# Designing a minibinder against a HicA-family toxin

A histidine lies on an exposed strand of the target, a HicA-family addiction module toxin from the Patescibacteria group. Around it are a valine, a short loop and several basic side chains, with a helix completing the site. The binder is a helical protein of 94 residues. All structures and binding effects here come from computation, not measurement, and may be mistaken.

Target sequence: MSKLPQIKASSLLKFFAKQGFVVSRQVGSHARLIHPDGRKITIAIHNKPIALGTFNSILKQAKMDRKTFLKLFKK

Starting binder: GPEVEAAGDEVIAALLEIPLDDDEEAFEVREELIDAVFDVALGGKKALKAFKLAVKLYKKFRKLIKKKPKYAKKLKKLEKAFNKLVKAFKKAMQ

Computed backbone of the complex, before any changes:
């Protein structure tokens, strides 16, 4: 049984800022981030842990595999 | 306005619940639809053009997702949210 990662939106925003993403637009509780190379991701800004499906979608948007994310995020 | 922005936020949330790890075409349409909905929700001079595009992309996305029984419940949630956005936008245009 896989559990959802206990990752806060604020931590994820800081992580992707380090990867070169910047917030371009925000609607309600959602921020759209862009990278100069054209990659776009959407992050929900709320206090709840990010759902597994949403987390996987964010990694796909960022073209980043889970192993690489976990190594970089823990640093 | 606030009603259109809130409905747009709901559509974005519903779209994000459909991850599409194994369908590149549907994932790309989802991404384009998210962008269009952001533009609709933010309003301004691009909102009408963005709304027309969002309706077109939504119809395409719905066709792709209807083929996938595992998303049936989430598709119903998305349909409800998108209908709210359409109603809110049409009201704002009056």
């Amino acid at each position: 049984m896989s559990k959802l990662p206990q990752i806060k939106a604020s931590s994820l925003l800081k992580f992707f800022a380090k990867q070169g993403f910047v917030v371009s637009r925000q609607v309600g509780s959602h921020a759209r981030l862009i990278h100069p190379d054209g990659r776009k991701i959407t992050i929900a800004i709320h206090n709840k842990p990010i759902a597994l499906g949403t987390f996987n979608s964010i990694l796909k948007q960022a073209k980043m595999d889970r192993k690489t994310f976990l190594k970089l995020f823990k640093k | 306005g606030p009603e259109v922005e809130a409905a747009g936020d709901e559509v974005i949330a519903a779209l994000l619940e459909i991850p599409l790890d194994d369908d590149e075409e549907a994932f790309e349409v989802r991404e384009e639809l998210i962008d269009a909905v952001f533009d609709v929700a933010l309003g301004g001079k691009k909102a009408l053009k963005a709304f027309k595009l969002a309706v077109k992309l939504y119809k395409k996305f719905r066709k792709l997702i209807k083929k996938k029984p595992k998303y049936a419940k989430k598709l119903k949630k998305l349909e409800k949210a998108f209908n709210k956005l359409v109603k809110a936008f049409k009201k704002a245009m009056q």

The binder's first helix lies along the target's V27, G28, S29 and H30. Its second crosses the strands near target R25 and R32 and reaches the target helix at S57, K60 and Q61. Each variant is built on the current lead, the best design so far, and compared with it.

## K74->Q

Binder K74, in the fourth helix, has no lasting contact with the target. When K74->Q is modeled, the complex is essentially unaffected. The glutamine also makes no contact, and the lead stays as it is.

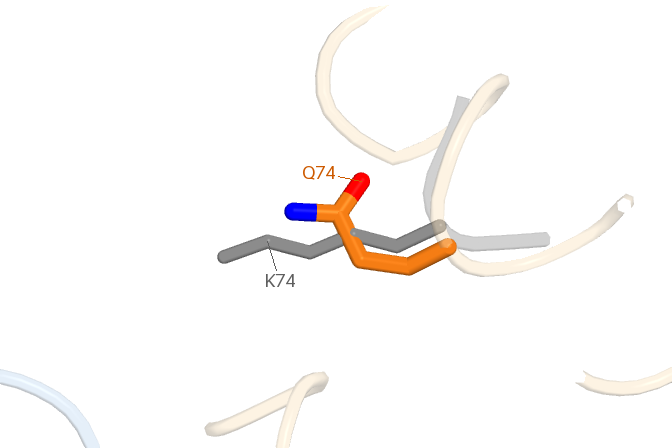
K74->Q, with no target residue near enough to draw; close-ups show the old side chain in gray, the new in orange and target residues in blue. Only one of the repeated predictions is pictured each time, with dashes for its possible hydrogen bonds; the text goes by what most predictions agree on, which may be fewer bonds.

## P19->G

Binder P19, in the loop between the first two helices, grazes target G53 and S57. The prediction is no real change from the current lead, which stands. Glycine only brushes target K60, and the proline's rigidity seems to matter little.

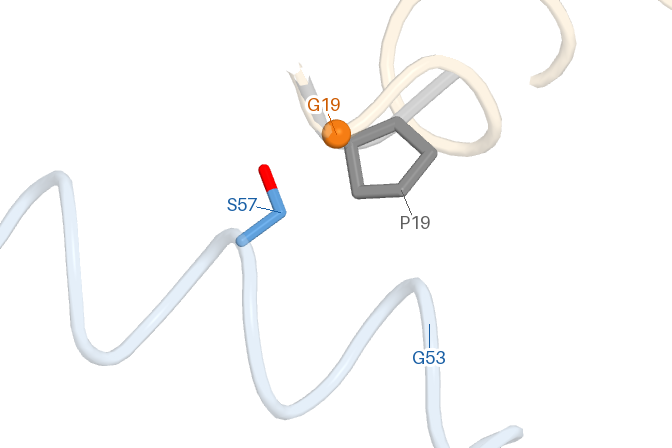
P19->G near target G53 and S57.

## E5->Y

Binder E5, in the first helix, hydrogen-bonds to the backbone of target G28. Introducing E5->Y is predicted to raise binding, and this variant becomes the lead. Tyrosine keeps that bond and also rests against target V27 and G28, probably helping because a flat ring can cover an exposed valine and glycine. Binder L16 gains contact with target H30, while binder D9 gives up its packing on G28 and its bond to the S29 backbone.

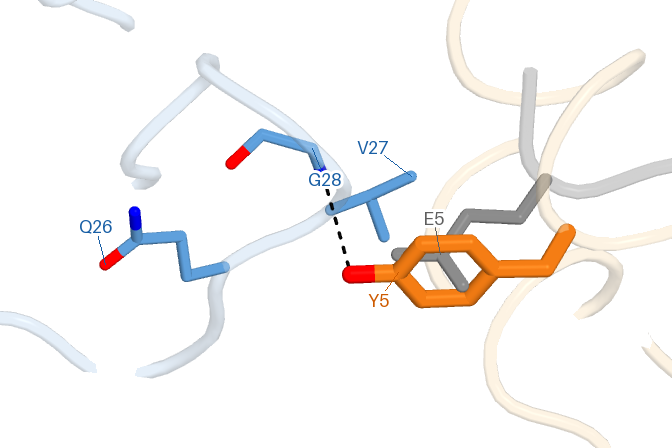
E5->Y beside target Q26, V27 and G28.

## A13->Y and D39->Q

Binder A13, in the first helix, just reaches target H30, and D39, in the second, forms a salt bridge with target R25. Together the substitutions give a worse predicted binder, and both are dropped. Y13 leans on H30, and Q39 holds R25 through a hydrogen bond. The added bulk or the lost charge could be responsible, but the pairing hides which.

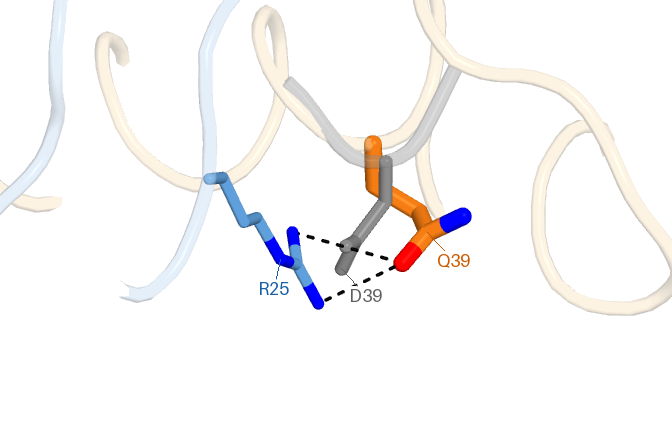
D39->Q beside target R25.

## F38->Y

Binder F38, in the second helix, nestles among target R25, Q26, V27, H30, R32 and T42. When F38->Y is modeled, the complex is destabilized, so phenylalanine stays. Tyrosine hydrogen-bonds to the H30 backbone but no longer packs against H30 or T42. Binder L16 also loses H30, though binder E31 gains a bond to target Q61. The hydroxyl probably pushes the ring out of a snug fit.

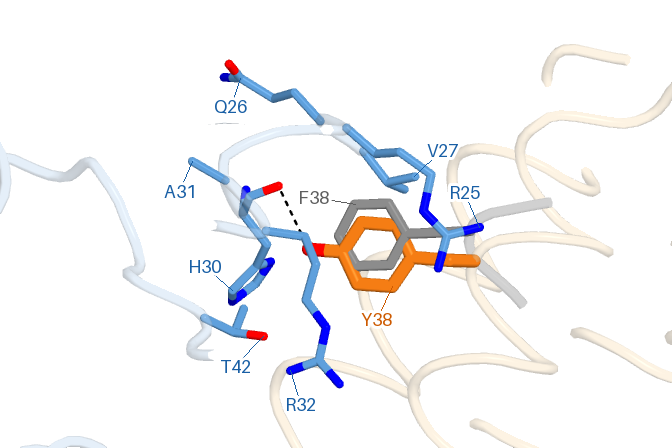
F38->Y among target R25, Q26, V27, H30, A31, R32 and T42.

## E31->L

Binder E31, in the second helix, makes a salt bridge and a hydrogen bond with target R32 and lies against Q61. The computed result is a regression from the current lead, and the variant is discarded. Leucine keeps only the Q61 contact. Binder L20 gains a backbone bond to target K60, and binder L16 loses target H30. The likely cost is removing an acidic partner from R32.

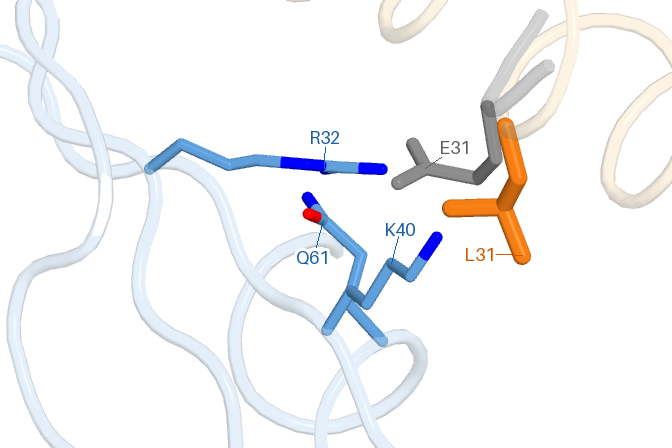
E31->L near target R32, K40 and Q61.

## I12->L

Binder I12, in the first helix, sits against target V27 and H30. Introducing I12->L is expected to strengthen binding, and it is carried forward. Leucine touches the same pair, while binder P19 settles onto target G53. The contacts explain little, though leucine generally suits a helix better than β-branched isoleucine.

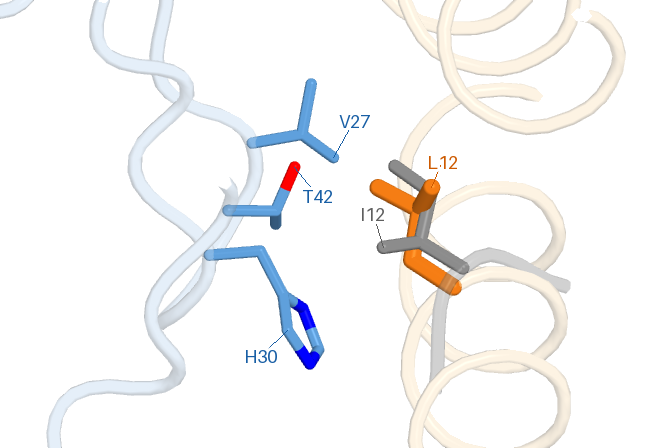
I12->L beside target V27, H30 and T42.

## D9->N and F27->W

Binder D9, in the first helix, touches target V27 and hydrogen-bonds to H30. Binder F27, in the second, lies across target K60 and Q61. The pair makes a weaker binder in the model and is not kept. Asparagine preserves the aspartate's contacts, tryptophan adds target S57, and binder P19 loses target G53. Lost charge or a larger ring may be the cause, but the contacts do not settle it.

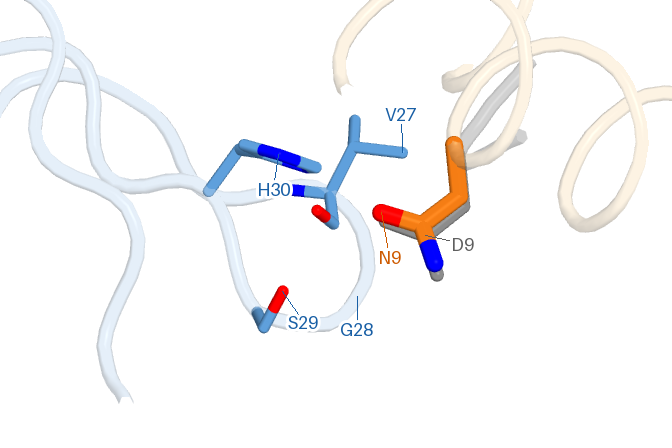
D9->N beside target V27, G28, S29 and H30.

## D35->T

Binder D35, in the second helix, forms salt bridges with target R25, R32 and K40, plus a backbone hydrogen bond with R25. When D35->T is modeled, the complex is severely destabilized, and the lead is retained. No reliable binding arrangement emerges. A neutral threonine presumably cannot offset three clustered positive charges.

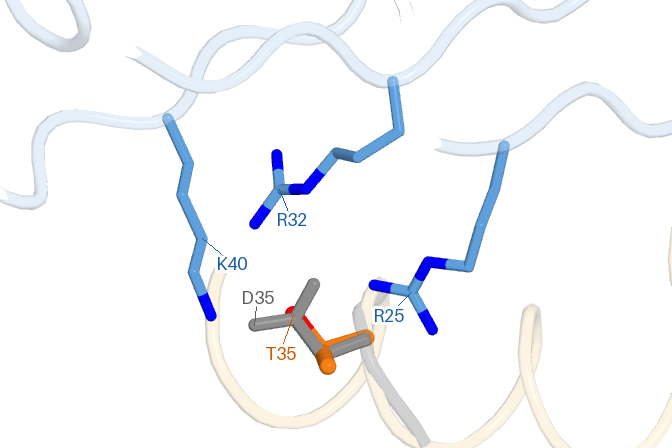
D35->T laid onto the earlier design's pose, with target R25, R32 and K40.

## P19->N and D35->Y

Binder P19 now rests on target G53, and D35 pairs with target R25, R32 and K40. The prediction is a steep fall from the current lead, and neither substitution is kept. The binder has no trustworthy placement on the target. Losing the aspartate may suffice, as the threonine variant suggests, but the asparagine's share is unknown.

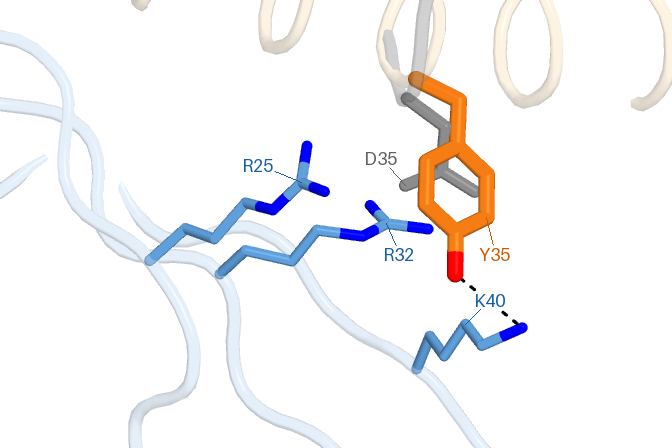
D35->Y with target R25, R32 and K40.

## F38->R

Binder F38 fills the patch bordered by target R25, V27, H30 and R32. Introducing F38->R is predicted to lower binding sharply, so the lead stands. The model cannot place this variant with confidence. Arginine removes the ring and brings positive charge between two target arginines, likely combining poor packing with repulsion.

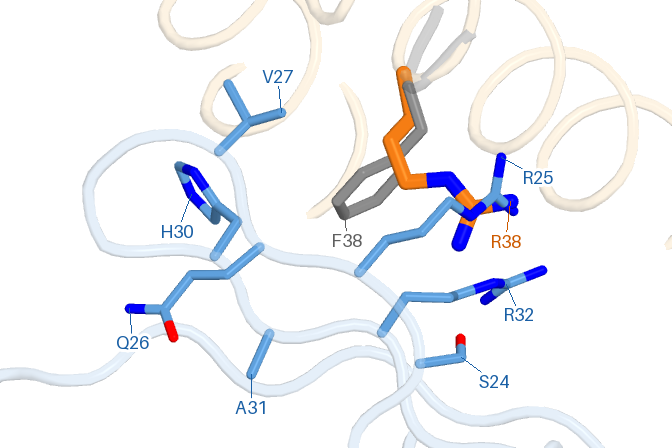
F38->R laid onto the earlier design's pose, with target S24, R25, Q26, V27, H30, A31 and R32.

## K90->R

Binder K90, in the fourth helix, makes no steady contact with the target. K90->R brings no appreciable change in predicted binding and is not adopted. Arginine keeps the charge and likewise stays clear of the interface.

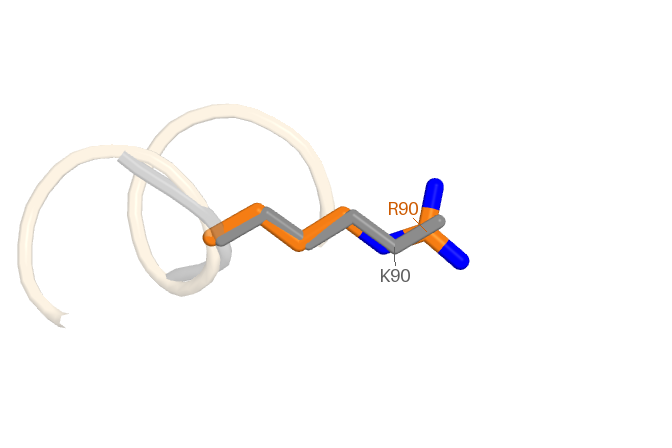
K90->R, with no target residue near enough to draw.

## D21->L and D39->S

Binder D21, in the loop, skims target N56 and K60, while binder D39 forms its salt bridge with target R25. When both substitutions are modeled, the complex is stabilized, and this variant becomes the lead. Leucine lies against target N56, S57 and K60, serine hydrogen-bonds to R25, and binder P19 loses its packing on target G53. Nonpolar cover for the target helix is a plausible gain, although neither substitution is tested alone.

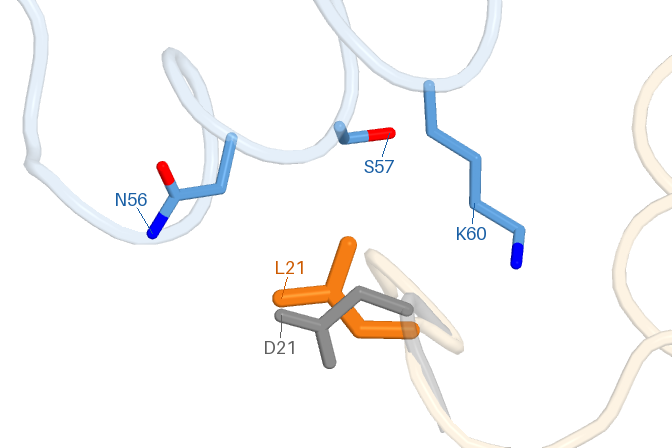
D21->L beside target N56, S57 and K60.

## E31->D

Binder E31 pairs with target R32 and touches Q61. The computed result is level with the current lead, so glutamate stays. The shorter aspartate keeps the salt bridge but loses Q61, and binder P19 gains a backbone bond to target S57. Taken with the leucine variant, this suggests that charge matters more here than reach.

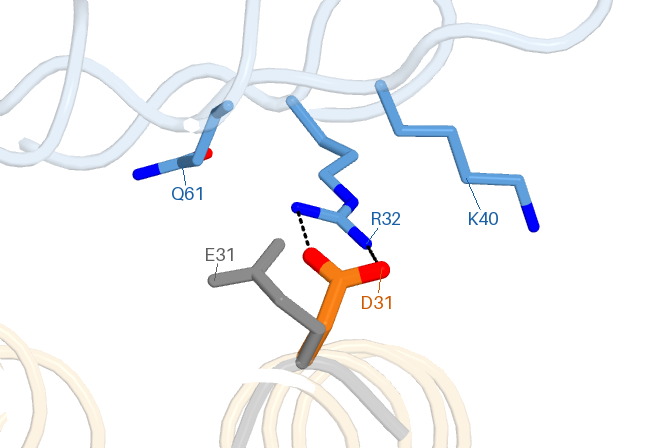
E31->D near target R32, K40 and Q61.

## D9->I

Binder D9 touches target V27 and hydrogen-bonds to H30. Introducing D9->I is expected to weaken binding, and it is set aside. Isoleucine packs against V27 and G28 but cannot bond to the histidine, and binder L16 loses its H30 contact too. Extra nonpolar contact apparently does not replace the aspartate's polar, charged end.

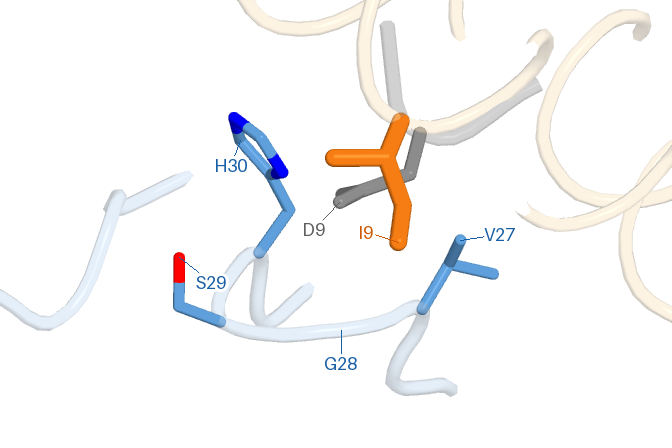
D9->I beside target V27, G28, S29 and H30.

## P19->R and R30->I

Binder P19 lightly touches target G53 and S57, and binder R30, in the second helix, hydrogen-bonds to S57. The combination is a much worse predicted binder and is dropped. R19 meets target G53 and bonds to T54, I30 has no stable contact, and binder Y5 loses its packing on target G28. These modest shifts do not explain so large a fall or assign it to either substitution.

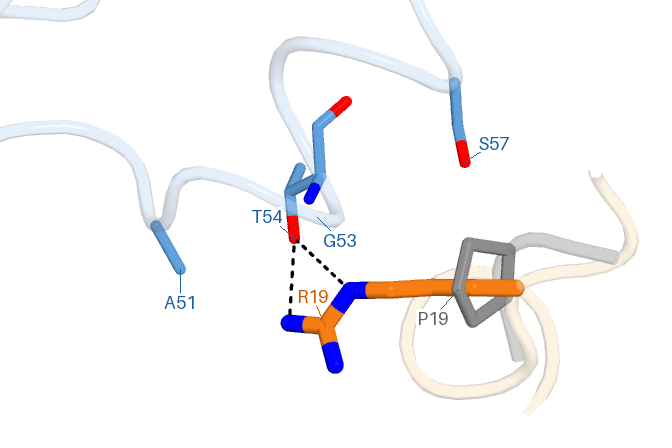
P19->R near target A51, G53, T54 and S57.

## R30->K

Binder R30 donates a hydrogen bond to target S57. When R30->K is modeled, the complex is about as stable as before, and arginine is retained. Lysine only grazes S57, so that bond seems dispensable, at least while the side chain remains long and basic.

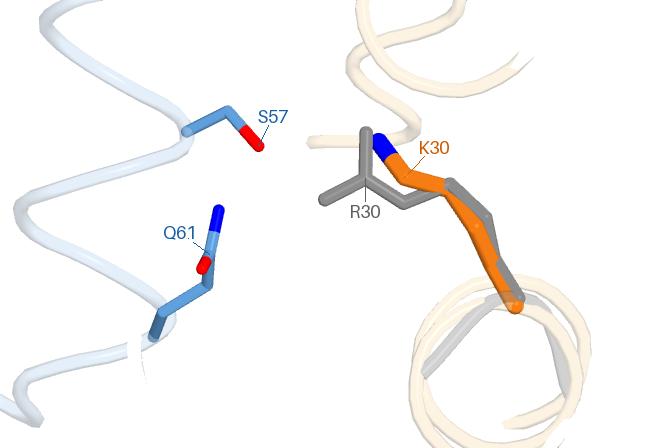
R30->K near target S57 and Q61.

## I65->M

Binder I65, in the third helix, has no persistent target contact. The prediction shows no change from the current lead, which is kept. Methionine is also nonpolar and also stays off the interface.

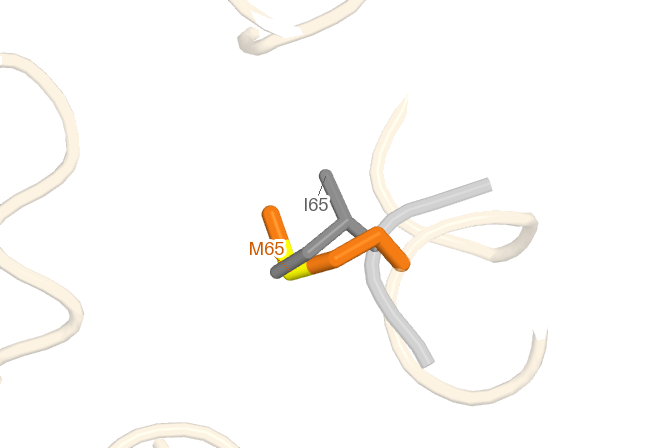
I65->M, with no target residue near enough to draw.

## L20->R

Binder L20, in the loop, makes glancing contact with target K60. Introducing L20->R is predicted to leave binding intact, and the lead stands. Arginine finds no steady partner. Binder L16 loses target H30 and binder R30 loses its bond to target S57, suggesting that neither contact is decisive.

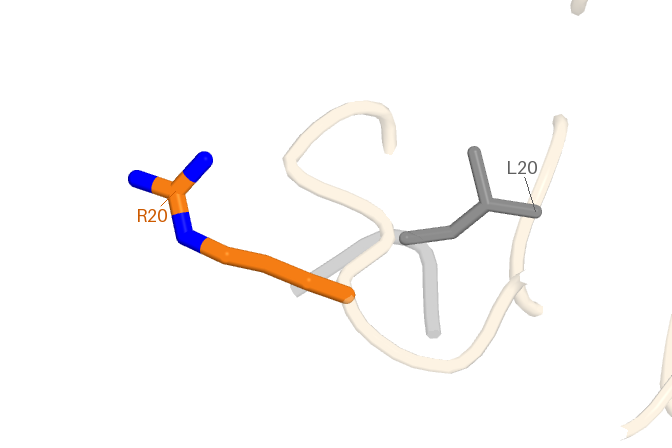
L20->R, with no target residue near enough to draw.

## The resulting design

The best design carries E5->Y, I12->L, D21->L and D39->S. It is predicted to bind far better than the starting binder, with a confidently modeled interface.

Final binder: GPEVYAAGDEVLAALLEIPLLDDEEAFEVREELIDAVFSVALGGKKALKAFKLAVKLYKKFRKLIKKKPKYAKKLKKLEKAFNKLVKAFKKAMQ

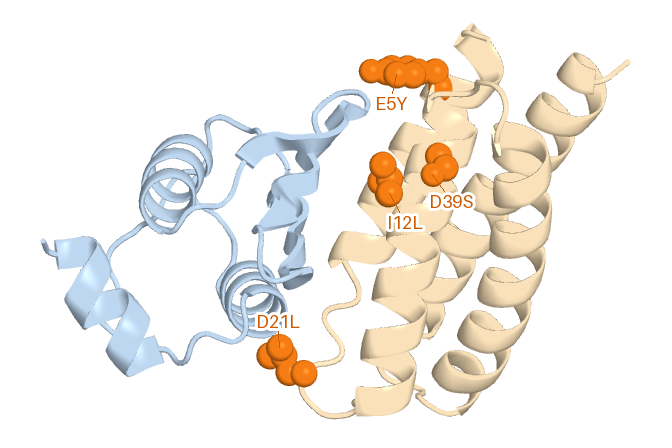
The final complex, with the target in pale blue, the binder in pale orange and side chains that differ from the start as orange spheres.

## What this target wants

The predictions favor two anchors on the binder's second helix: aspartate at 35, facing target R25, R32 and K40, and phenylalanine at 38, seated among V27, H30, T42 and the arginines. They also favor an acid of either length at binder 31 for target R32.

On the first helix, the models prefer tyrosine at 5 over target V27 and G28, aspartate at 9 bonding to H30, and leucine at 12 against V27 and H30. Binder L16, A41 and L42 add nonpolar contact with the strands, though none is varied.

Against the target helix, binder L21 and F27 supply packing and E24 pairs with K60. Leucine at 21 is supported only together with serine at 39.

The predictions argue against neutral replacements for the binder's acids at 9, 31 and especially 35, and against a hydroxyl or, above all, a positive charge at 38. The substitutions tried away from the interface, at 65, 74 and 90, make little computed difference.